Antibody Fv design against hydrogenase maturation nickel metallochaperone HypA

The target was HypA from unclassified Candidatus Omnitrophota, possibly a single domain of it: MHETHLIKNILKYLEEEEKVSSRKIRKVYIALSEFGGISREHFLEHYRQESRGSRWNNLDIEFKKRIFGPELEITRIDFNPLN

The starting Fv, with VH and VL each numbered sequentially, was: VH: EVQLQESGPSLVKPSQTLSLTCSVTGDSITRHAWSWIRKFPGNKLEYMGYIDEDDDKDYHPSLKSRISITRDTSKNQYYLQLNSVTTEDTATYYCARVPGLYWGQGTSVTVSS VL: DIVLTQSPATLSVTPGDSVSLSCRASQSISKALHWYQQKSHESPRLLIKYASIRESGIPSRFSGSGSGTDFTLSINSVETEDFGMYFCQQQYTSLVTFGGGTKLEIK

Here is the predicted structure of the unmutated complex.
């Protein structure tokens, strides 16, 4: 499904970001188009299914509406503090 | 079923102000962003600008000095004002819900002496 | 400005043919590209949003593809009601732009 493909790509991106940065991601910020085909609720439903059993299942995700740009975009990533 | 309808003059003289009204039925204008788009002779479409649900506006840079988009939520209408028109502003004007899910029928405006 | 170049300018086809219309962006717009149909004396009608998502009520013979700079609208087995103008629109930036259009006409 459309949501499943988006979420698999997001998880792949987050895995790569942790690998490149050598830091753990604490929170992501996602802009969703008010025009697009995926709601916040449908996103979270599919996200929890796809991330089941991984550390990503409990990831803190904050959503904002947008008019321009892609249908869905990760706009900000917060990492755990460095010790 | 959301419907949009443009209204206003079909003929405007150069240097005057073009004023158009978009009347919306089937939806509240407070819940979405609403735009004005025009089609020039020769089928070129130009996005003029929009007003969003927070009453924020953004305009095409070439028009920013002379365009205004406003709304009246009690009438469920939004408006285009284009100052200092020239013959180059001759076009069919459409109102549309951003990005272009619903469009009005369009209103033809000629700018001529 | 993001320029959208549509090609060809005109497609002449017989009903039942399958066709592809091209839209090329002057810079990457990811998938923020929408397709509209406009028939004579009518307003534009949204067909495809975000490159590939068919709008509700649009026949399945319409499909879209592409990402970045190259986008395609495909119509499988053109019907007589499909003749008219087709425009692409980018909504990647607040300076929204349209392509110049492709006319689909009967051969």
């Amino acid at each position: 499904m459309h949501e499943t493909h988006l979420i698999k790509n997001i998880l792949k991106y987050l895995e790569e970001e942790e690998k490149v940065s050598s830091r753990k991601i604490r929170k992501v910020y996602i802009a969703l188009s008010e025009f697009g085909g995926i709601s916040r609720e449908h996103f979270l439903e599919h996200y929890r299914q796809e991330s089941r059993g991984s550390r990503w299942n409990n990831l803190d995700i904050e959503f904002k509406k947008r008019i321009f740009g892609p249908e869905l975009e990760i706009t900000r990533i917060d990492f755990n503090p460095l010790n | 079923e959301v419907q949009l309808q443009e209204s206003g003059p079909s003929l405007v003289k150069p240097s005057q102000t073009l004023s158009l009204t978009c009347s919306v039925t089937g939806d509240s204008i407070t819940r979405h962003a609403w735009s004005w788009i025009r089609k020039f002779p020769g089928n070129k479409l130009e996005y003029m600008g929009y007003i969003d649900e927070d009453d924020d506006k953004d305009y095409h840079p070439s028009l920013k000095s002379r365009i205004s988009i406003t709304r009246d939520t009690s009438k469920n209408q939004y408006y285009l004002q284009l100052n200092s028109v020239t013959t180059e502003d001759t076009a069919t004007y459409y109102c549309a819900r951003v990005p272009g899910l619903y469009w009005g029928q369009g209103t033809s405006v000629t700018v001529s002496s | 400005d993001i320029v959208l170049t549509q090609s060809p300018a005109t497609l002449s086809v017989t009903p039942g043919d399958s066709v592809s219309l091209s839209c090329r962006a002057s810079q990457s717009i990811s998938k923020a590209l929408h397709w509209y149909q406009q028939k004579s004396h009518e307003s534009p009608r949204l067909l495809i949003k975000y490159a590939s998502i068919r709008e509700s009520g649009i026949p399945s013979r319409f499909s879209g593809s592409g990402s970045g700079t190259d986008f395609t609208l495909s119509i499988n087995s053109v019907e007589t009601e499909d003749f008219g103008m087709y425009f692409c629109q980018q909504q990647y930036t607040s300076l929204v732009t349209f392509g110049g259009g492709t006319k689909l006409e009967i051969k």

All structures and outcomes here were predicted, and none rests on measurement.

The first mutant was VL p.Ala32Phe, in CDR-L1, where alanine only grazed target Gly69. It was predicted to impair binding. The ring lay against target Gly69 and Pro70, and VL Tyr50 gained a hydrogen bond to the Gly69 backbone. However, VL Tyr50 lost its packing on target Ser33 and Gly36, and VH Tyr50 left target Phe68. So large a side chain probably shifted the fit of its neighbours.

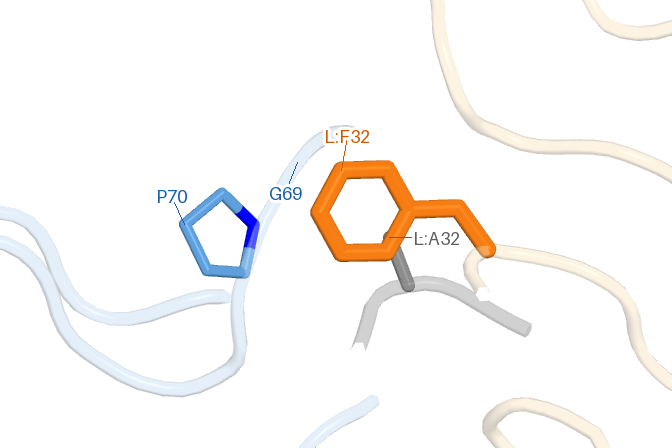
VL p.Ala32Phe beside target Gly69 and Pro70, with the old side chain gray, the new one orange and target residues blue. The close-ups each come from a single predicted structure, whose polar contacts are dashed; only those that persist from model to model count as bonds in the text.

VL p.Ala32Gln put a flexible, polar side chain at the same lightly touching position. This too was predicted to impair binding. The mutant could not be placed reliably on the target, so any explanation is tentative, but glutamine may have been too long for the space beside target Gly69.

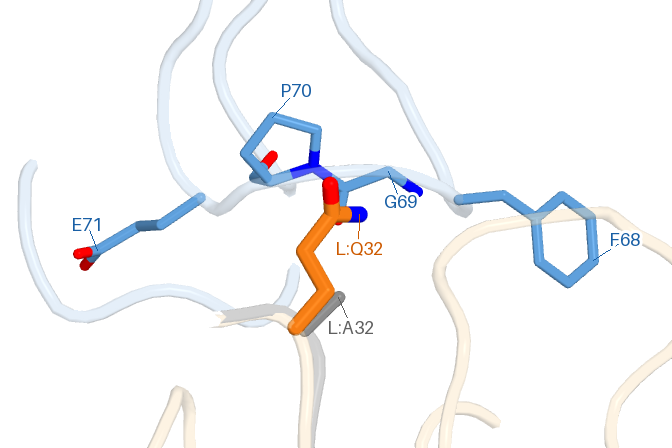
VL p.Ala32Gln laid onto the earlier design's pose, near target Phe68, Gly69, Pro70 and Glu71.

VL p.Tyr92Trp changed a CDR-L3 residue that packed on target Gly69 and Pro70 and made a backbone-to-backbone hydrogen bond with Gly69. Predicted binding stayed about the same. Tryptophan kept these contacts, suggesting that either aromatic ring could cover this loop.

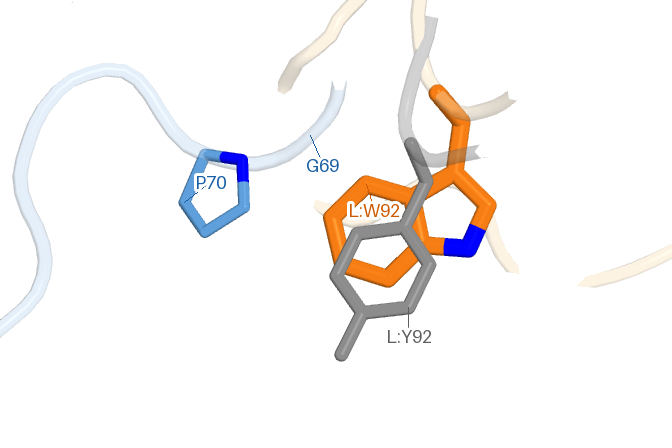
VL p.Tyr92Trp with target Gly69 and Pro70.

In CDR-H3, VH p.Pro99Trp replaced a proline resting on target Phe35. The edit was predicted to leave binding essentially unchanged. Tryptophan hydrogen-bonded to the backbone of target Ile67, and CDR-H1 gained contacts with target Glu34, Lys65 and Ile67. Meanwhile VL Gln91 lost its hold on Ile67 and Phe68, so gains and losses may have cancelled.

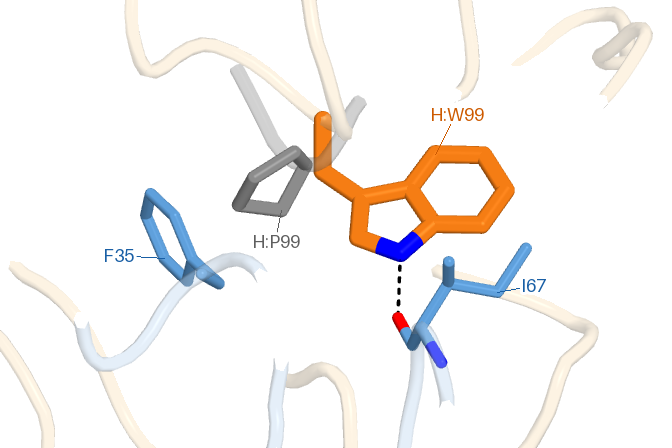
VH p.Pro99Trp with target Phe35 and Ile67.

VL p.Ser94Gly removed a CDR-L3 side chain that packed on target Phe68. The prediction was that it would impair binding. Glycine hardly reached the ring, and the lost packing, perhaps with a looser loop, was the likely cost.

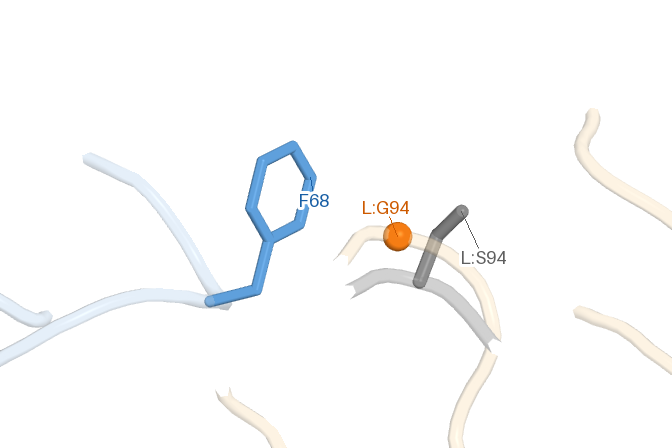
VL p.Ser94Gly with target Phe68.

VH p.Asp52Leu altered a CDR-H2 aspartate in marginal contact with target Ile67. It was predicted to improve binding, and the mutant replaced the starting design as the current lead. Leucine touched Ile67 just as lightly, so added packing did not explain the gain. Removing a negative charge beside a hydrophobic residue may have mattered more.

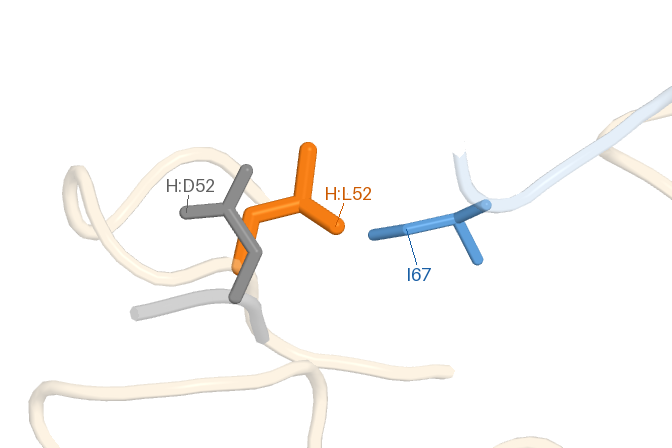
VH p.Asp52Leu with target Ile67.

The next mutant combined VH p.Arg31Glu, p.Leu52Ser and p.Pro99Val. Arg31 in CDR-H1 had no stable target contact, Leu52 grazed target Ile67, and Pro99 packed on target Phe35. Together they made little difference to predicted binding and were not kept. VH Glu31 brushed target Glu34, VH Ser52 made no lasting contact, and VH Val99 skimmed target Phe35, Ile67 and Phe68. New packing elsewhere on Ile67 and Phe35 may have offset the loss of a hydrogen bond from VL Lys49 to the Phe35 backbone, but the edits' separate effects were unresolved.

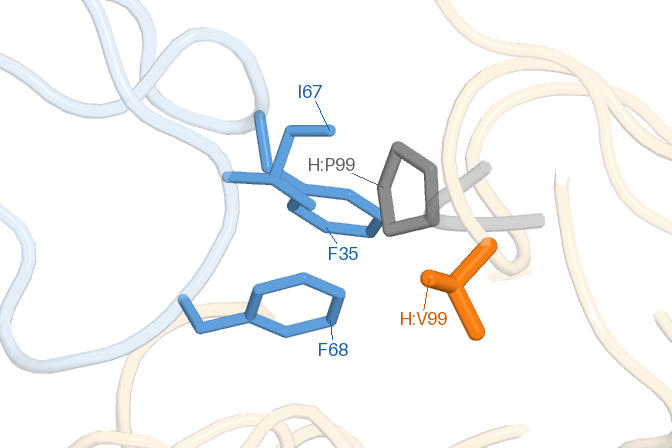
VH p.Pro99Val with target Phe35, Ile67 and Phe68.

VH p.Leu101Asp introduced a charge at a CDR-H3 position with no consistent target contact. It was predicted to impair binding severely. Aspartate made no steady contact either, but VH His32 lost the hydrogen bond to target Glu34 that it had in the current lead. The effect was probably indirect and particular to how this design sat on the target, and the contacts did not account for its size.

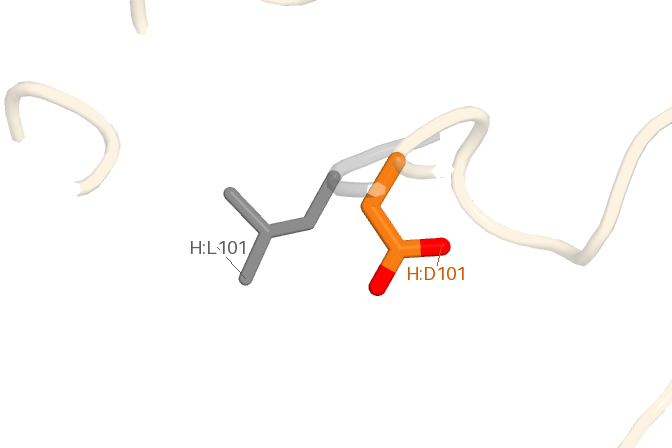
VH p.Leu101Asp, with no target residue close enough to draw.

VL p.Ser30Tyr enlarged a CDR-L1 residue that just reached target Pro70. The model predicted that it would impair binding. Tyrosine found no stable partner, so the added bulk brought no packing, though the contacts gave no clear cause for the decline.

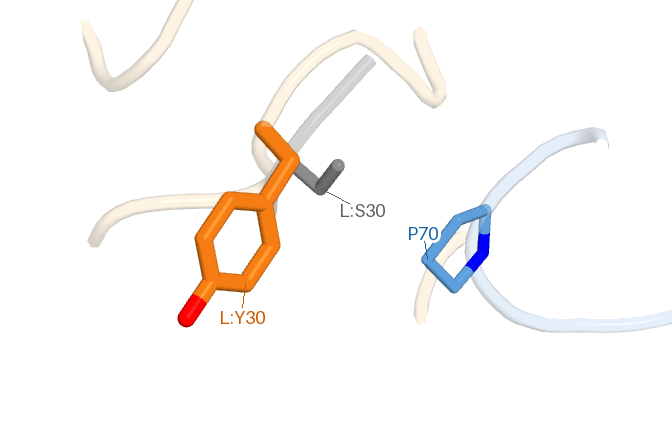
VL p.Ser30Tyr with target Pro70.

VH p.Glu53Asp, VL p.Ala32Val and VL p.Gln91Ser were made together. In the current lead, VH Glu53 in CDR-H2 formed a salt bridge with target Lys65 but lay near the like charge of target Glu34. VL Ala32 grazed target Gly69, while VL Gln91 in CDR-L3 packed on target Phe68 and hydrogen-bonded to the backbones of Ile67 and Gly69. The combination was predicted to improve binding and became the current lead.

The shorter VH Asp53 kept the salt bridge without the close approach to Glu34. VL Val32 packed on Gly69 and Pro70, perhaps fitting where phenylalanine and glutamine had been too long. VL Ser91 kept only the backbone bond to Gly69, while VH Val98 gained packing on Ile67 and Phe68, and VH Leu101 on target Phe35. VL Tyr50 and Tyr92 each lost some packing. Less repulsion and a closer hydrophobic fit were plausible reasons, but no single edit could be credited.

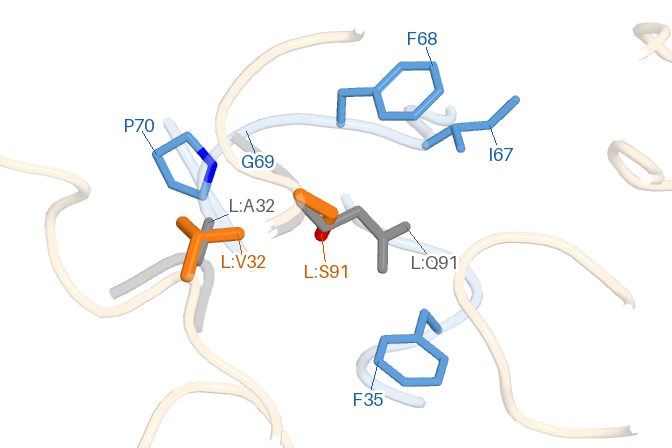
VL p.Gln91Ser and p.Ala32Val with target Phe35, Ile67, Phe68, Gly69 and Pro70.

VH p.Asp58Gly changed a CDR-H2 residue that had no regular contact with the target. This edit was predicted to improve binding, and it joined the current lead. Glycine had no such contact either, leaving the gain unexplained by the interface, although reduced negative charge or greater backbone freedom may have helped.

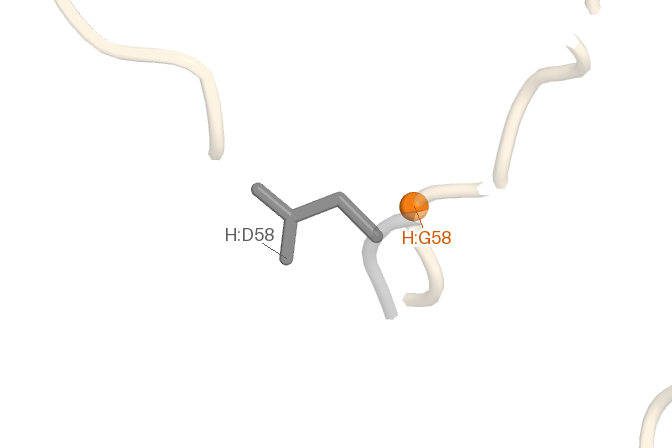
VH p.Asp58Gly, with no target residue within drawing range.

VL p.Ser94Pro returned to the serine that packed on target Phe68. It was predicted to impair binding by a wide margin. Proline still packed on the ring, but VH Tyr50 and Val98 no longer did, and VH His32 lost its bond to target Glu34. VH Ala33 and Val98 moved against Glu34 instead. Since glycine had also fared poorly, serine may have supported a loop shape that neither a rigid nor a very flexible residue preserved.

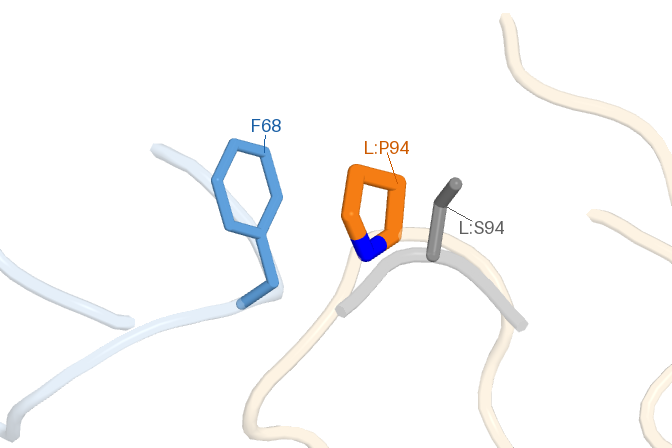
VL p.Ser94Pro with target Phe68.

VH p.Leu52Ser was then tested alone, with leucine still at the edge of target Ile67. No appreciable change in binding was predicted, and leucine stayed. Serine made the same faint contact, supporting the idea that the earlier gain came from losing aspartate rather than adding a hydrophobic side chain.

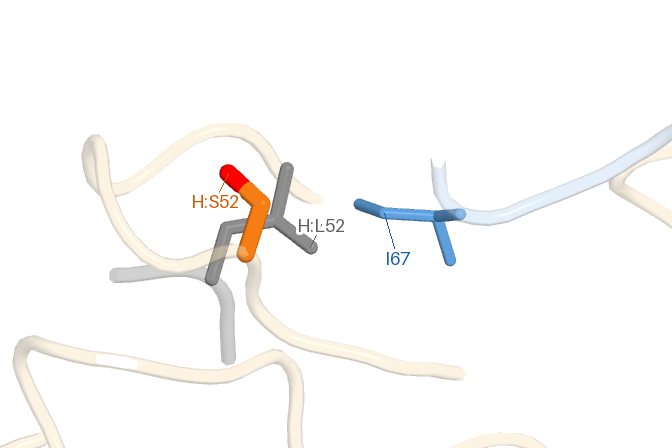
VH p.Leu52Ser with target Ile67.

VH p.Arg31Tyr replaced a residue whose backbone now hydrogen-bonded to target Lys65. Binding was predicted to remain much as before. Tyrosine had no persistent target contact, which suggested that the bond contributed little.

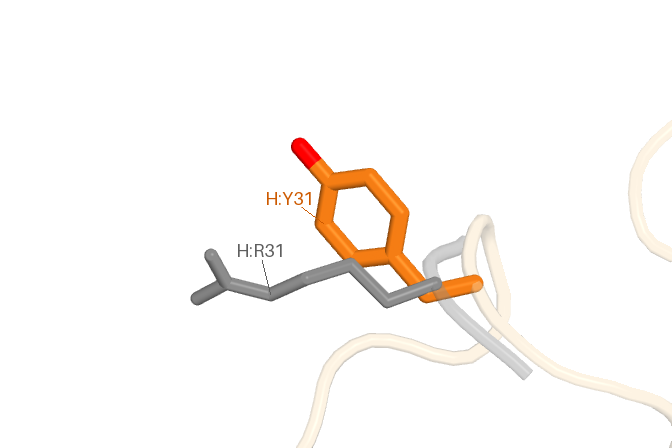
VH p.Arg31Tyr, with no target residue near enough to show.

VH p.Ala33Val added a branched side chain in CDR-H1, where alanine lightly touched target Ile67. It was predicted to impair binding sharply. Valine packed on target Glu34, and neighbouring VH His32 lost its hydrogen bond to that residue. VH Val98 shifted from target Ile67 and Phe68 to Glu34 and Phe35. The extra bulk probably crowded the glutamate, trading a polar partner for hydrophobic ones.

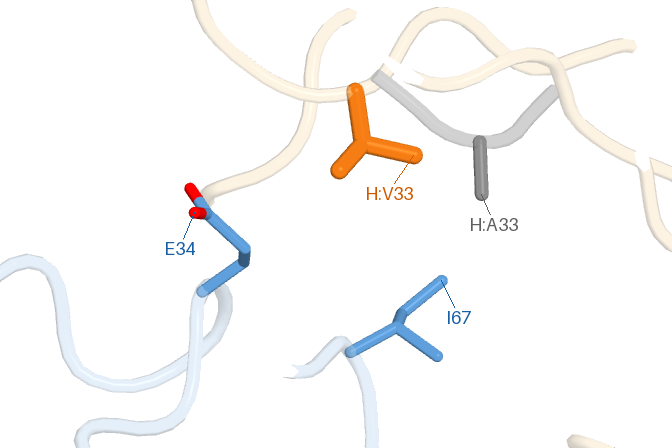
VH p.Ala33Val with target Glu34 and Ile67.

VH p.Leu101Asp was tried again, now that leucine packed on target Phe35. This time it was predicted to have little effect on binding, and it was not kept. Aspartate also lay against Phe35, and the bond from VH His32 to target Glu34 survived. The intervening edits may have made the interface more tolerant, though the contacts did not show how.

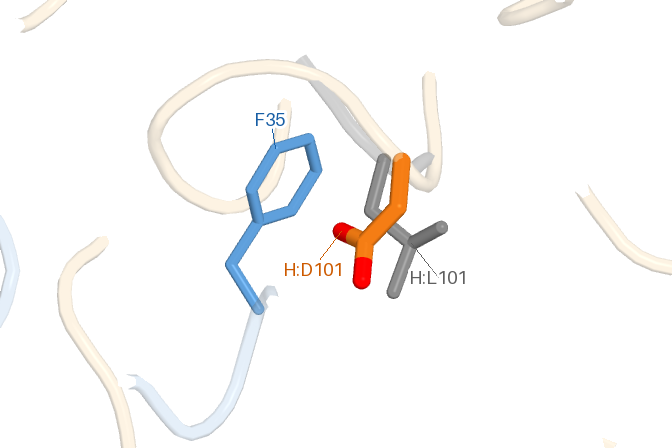
VH p.Leu101Asp with target Phe35.

The best design carried VH p.Asp52Leu, p.Glu53Asp and p.Asp58Gly with VL p.Ala32Val and p.Gln91Ser. Its modelled interface was confident, and it was predicted to improve binding greatly over the start. Its sequence was: VH: EVQLQESGPSLVKPSQTLSLTCSVTGDSITRHAWSWIRKFPGNKLEYMGYILDDDDKGYHPSLKSRISITRDTSKNQYYLQLNSVTTEDTATYYCARVPGLYWGQGTSVTVSS VL: DIVLTQSPATLSVTPGDSVSLSCRASQSISKVLHWYQQKSHESPRLLIKYASIRESGIPSRFSGSGSGTDFTLSINSVETEDFGMYFCQQSYTSLVTFGGGTKLEIK

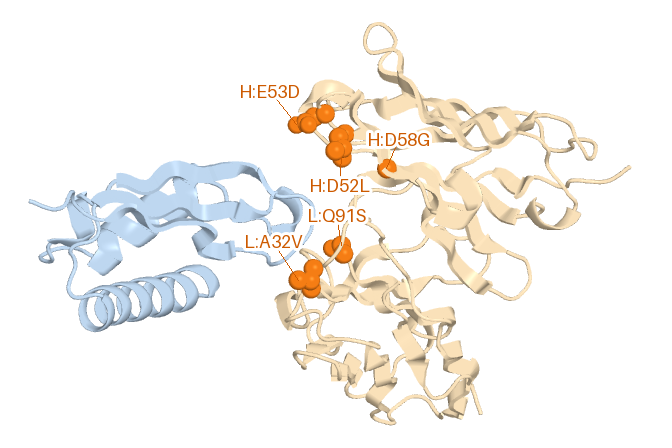
The whole final complex, with the target pale blue, the binder pale orange and side chains that differ from the start as orange spheres.

The predictions favored a binder that enclosed two target phenylalanines with largely hydrophobic surfaces. Phe35 was covered by VH Pro99 and Leu101 and by VL His34, Leu46, Lys49 and Tyr50, with hydrogen bonds from VL Lys49 to its backbone and from VL Tyr50 to target Ser33. Phe68 was held by VH Tyr50 and Val98 and by VL Ser94 and Val96. The adjoining target loop at Gly69 and Pro70 suited backbone hydrogen bonds from VL Ser91 and Tyr92, an aromatic ring at VL position 92 and a compact side chain such as valine at VL position 32.

Around the target's charged residues, the predictions favored VH Asp53 paired with Lys65, and VH His32 bonded to Glu34 with a small alanine beside it at VH position 33. That hydrogen bond was lost in every severely impaired mutant, although this did not establish cause. They disfavored aspartate at VH positions 52 and 58, glycine or proline at VL position 94, phenylalanine or glutamine at VL position 32, and tyrosine at VL position 30. VH positions 31 and 99 tolerated the replacements tried, whereas aspartate at VH position 101 was a risk that depended on the rest of the design.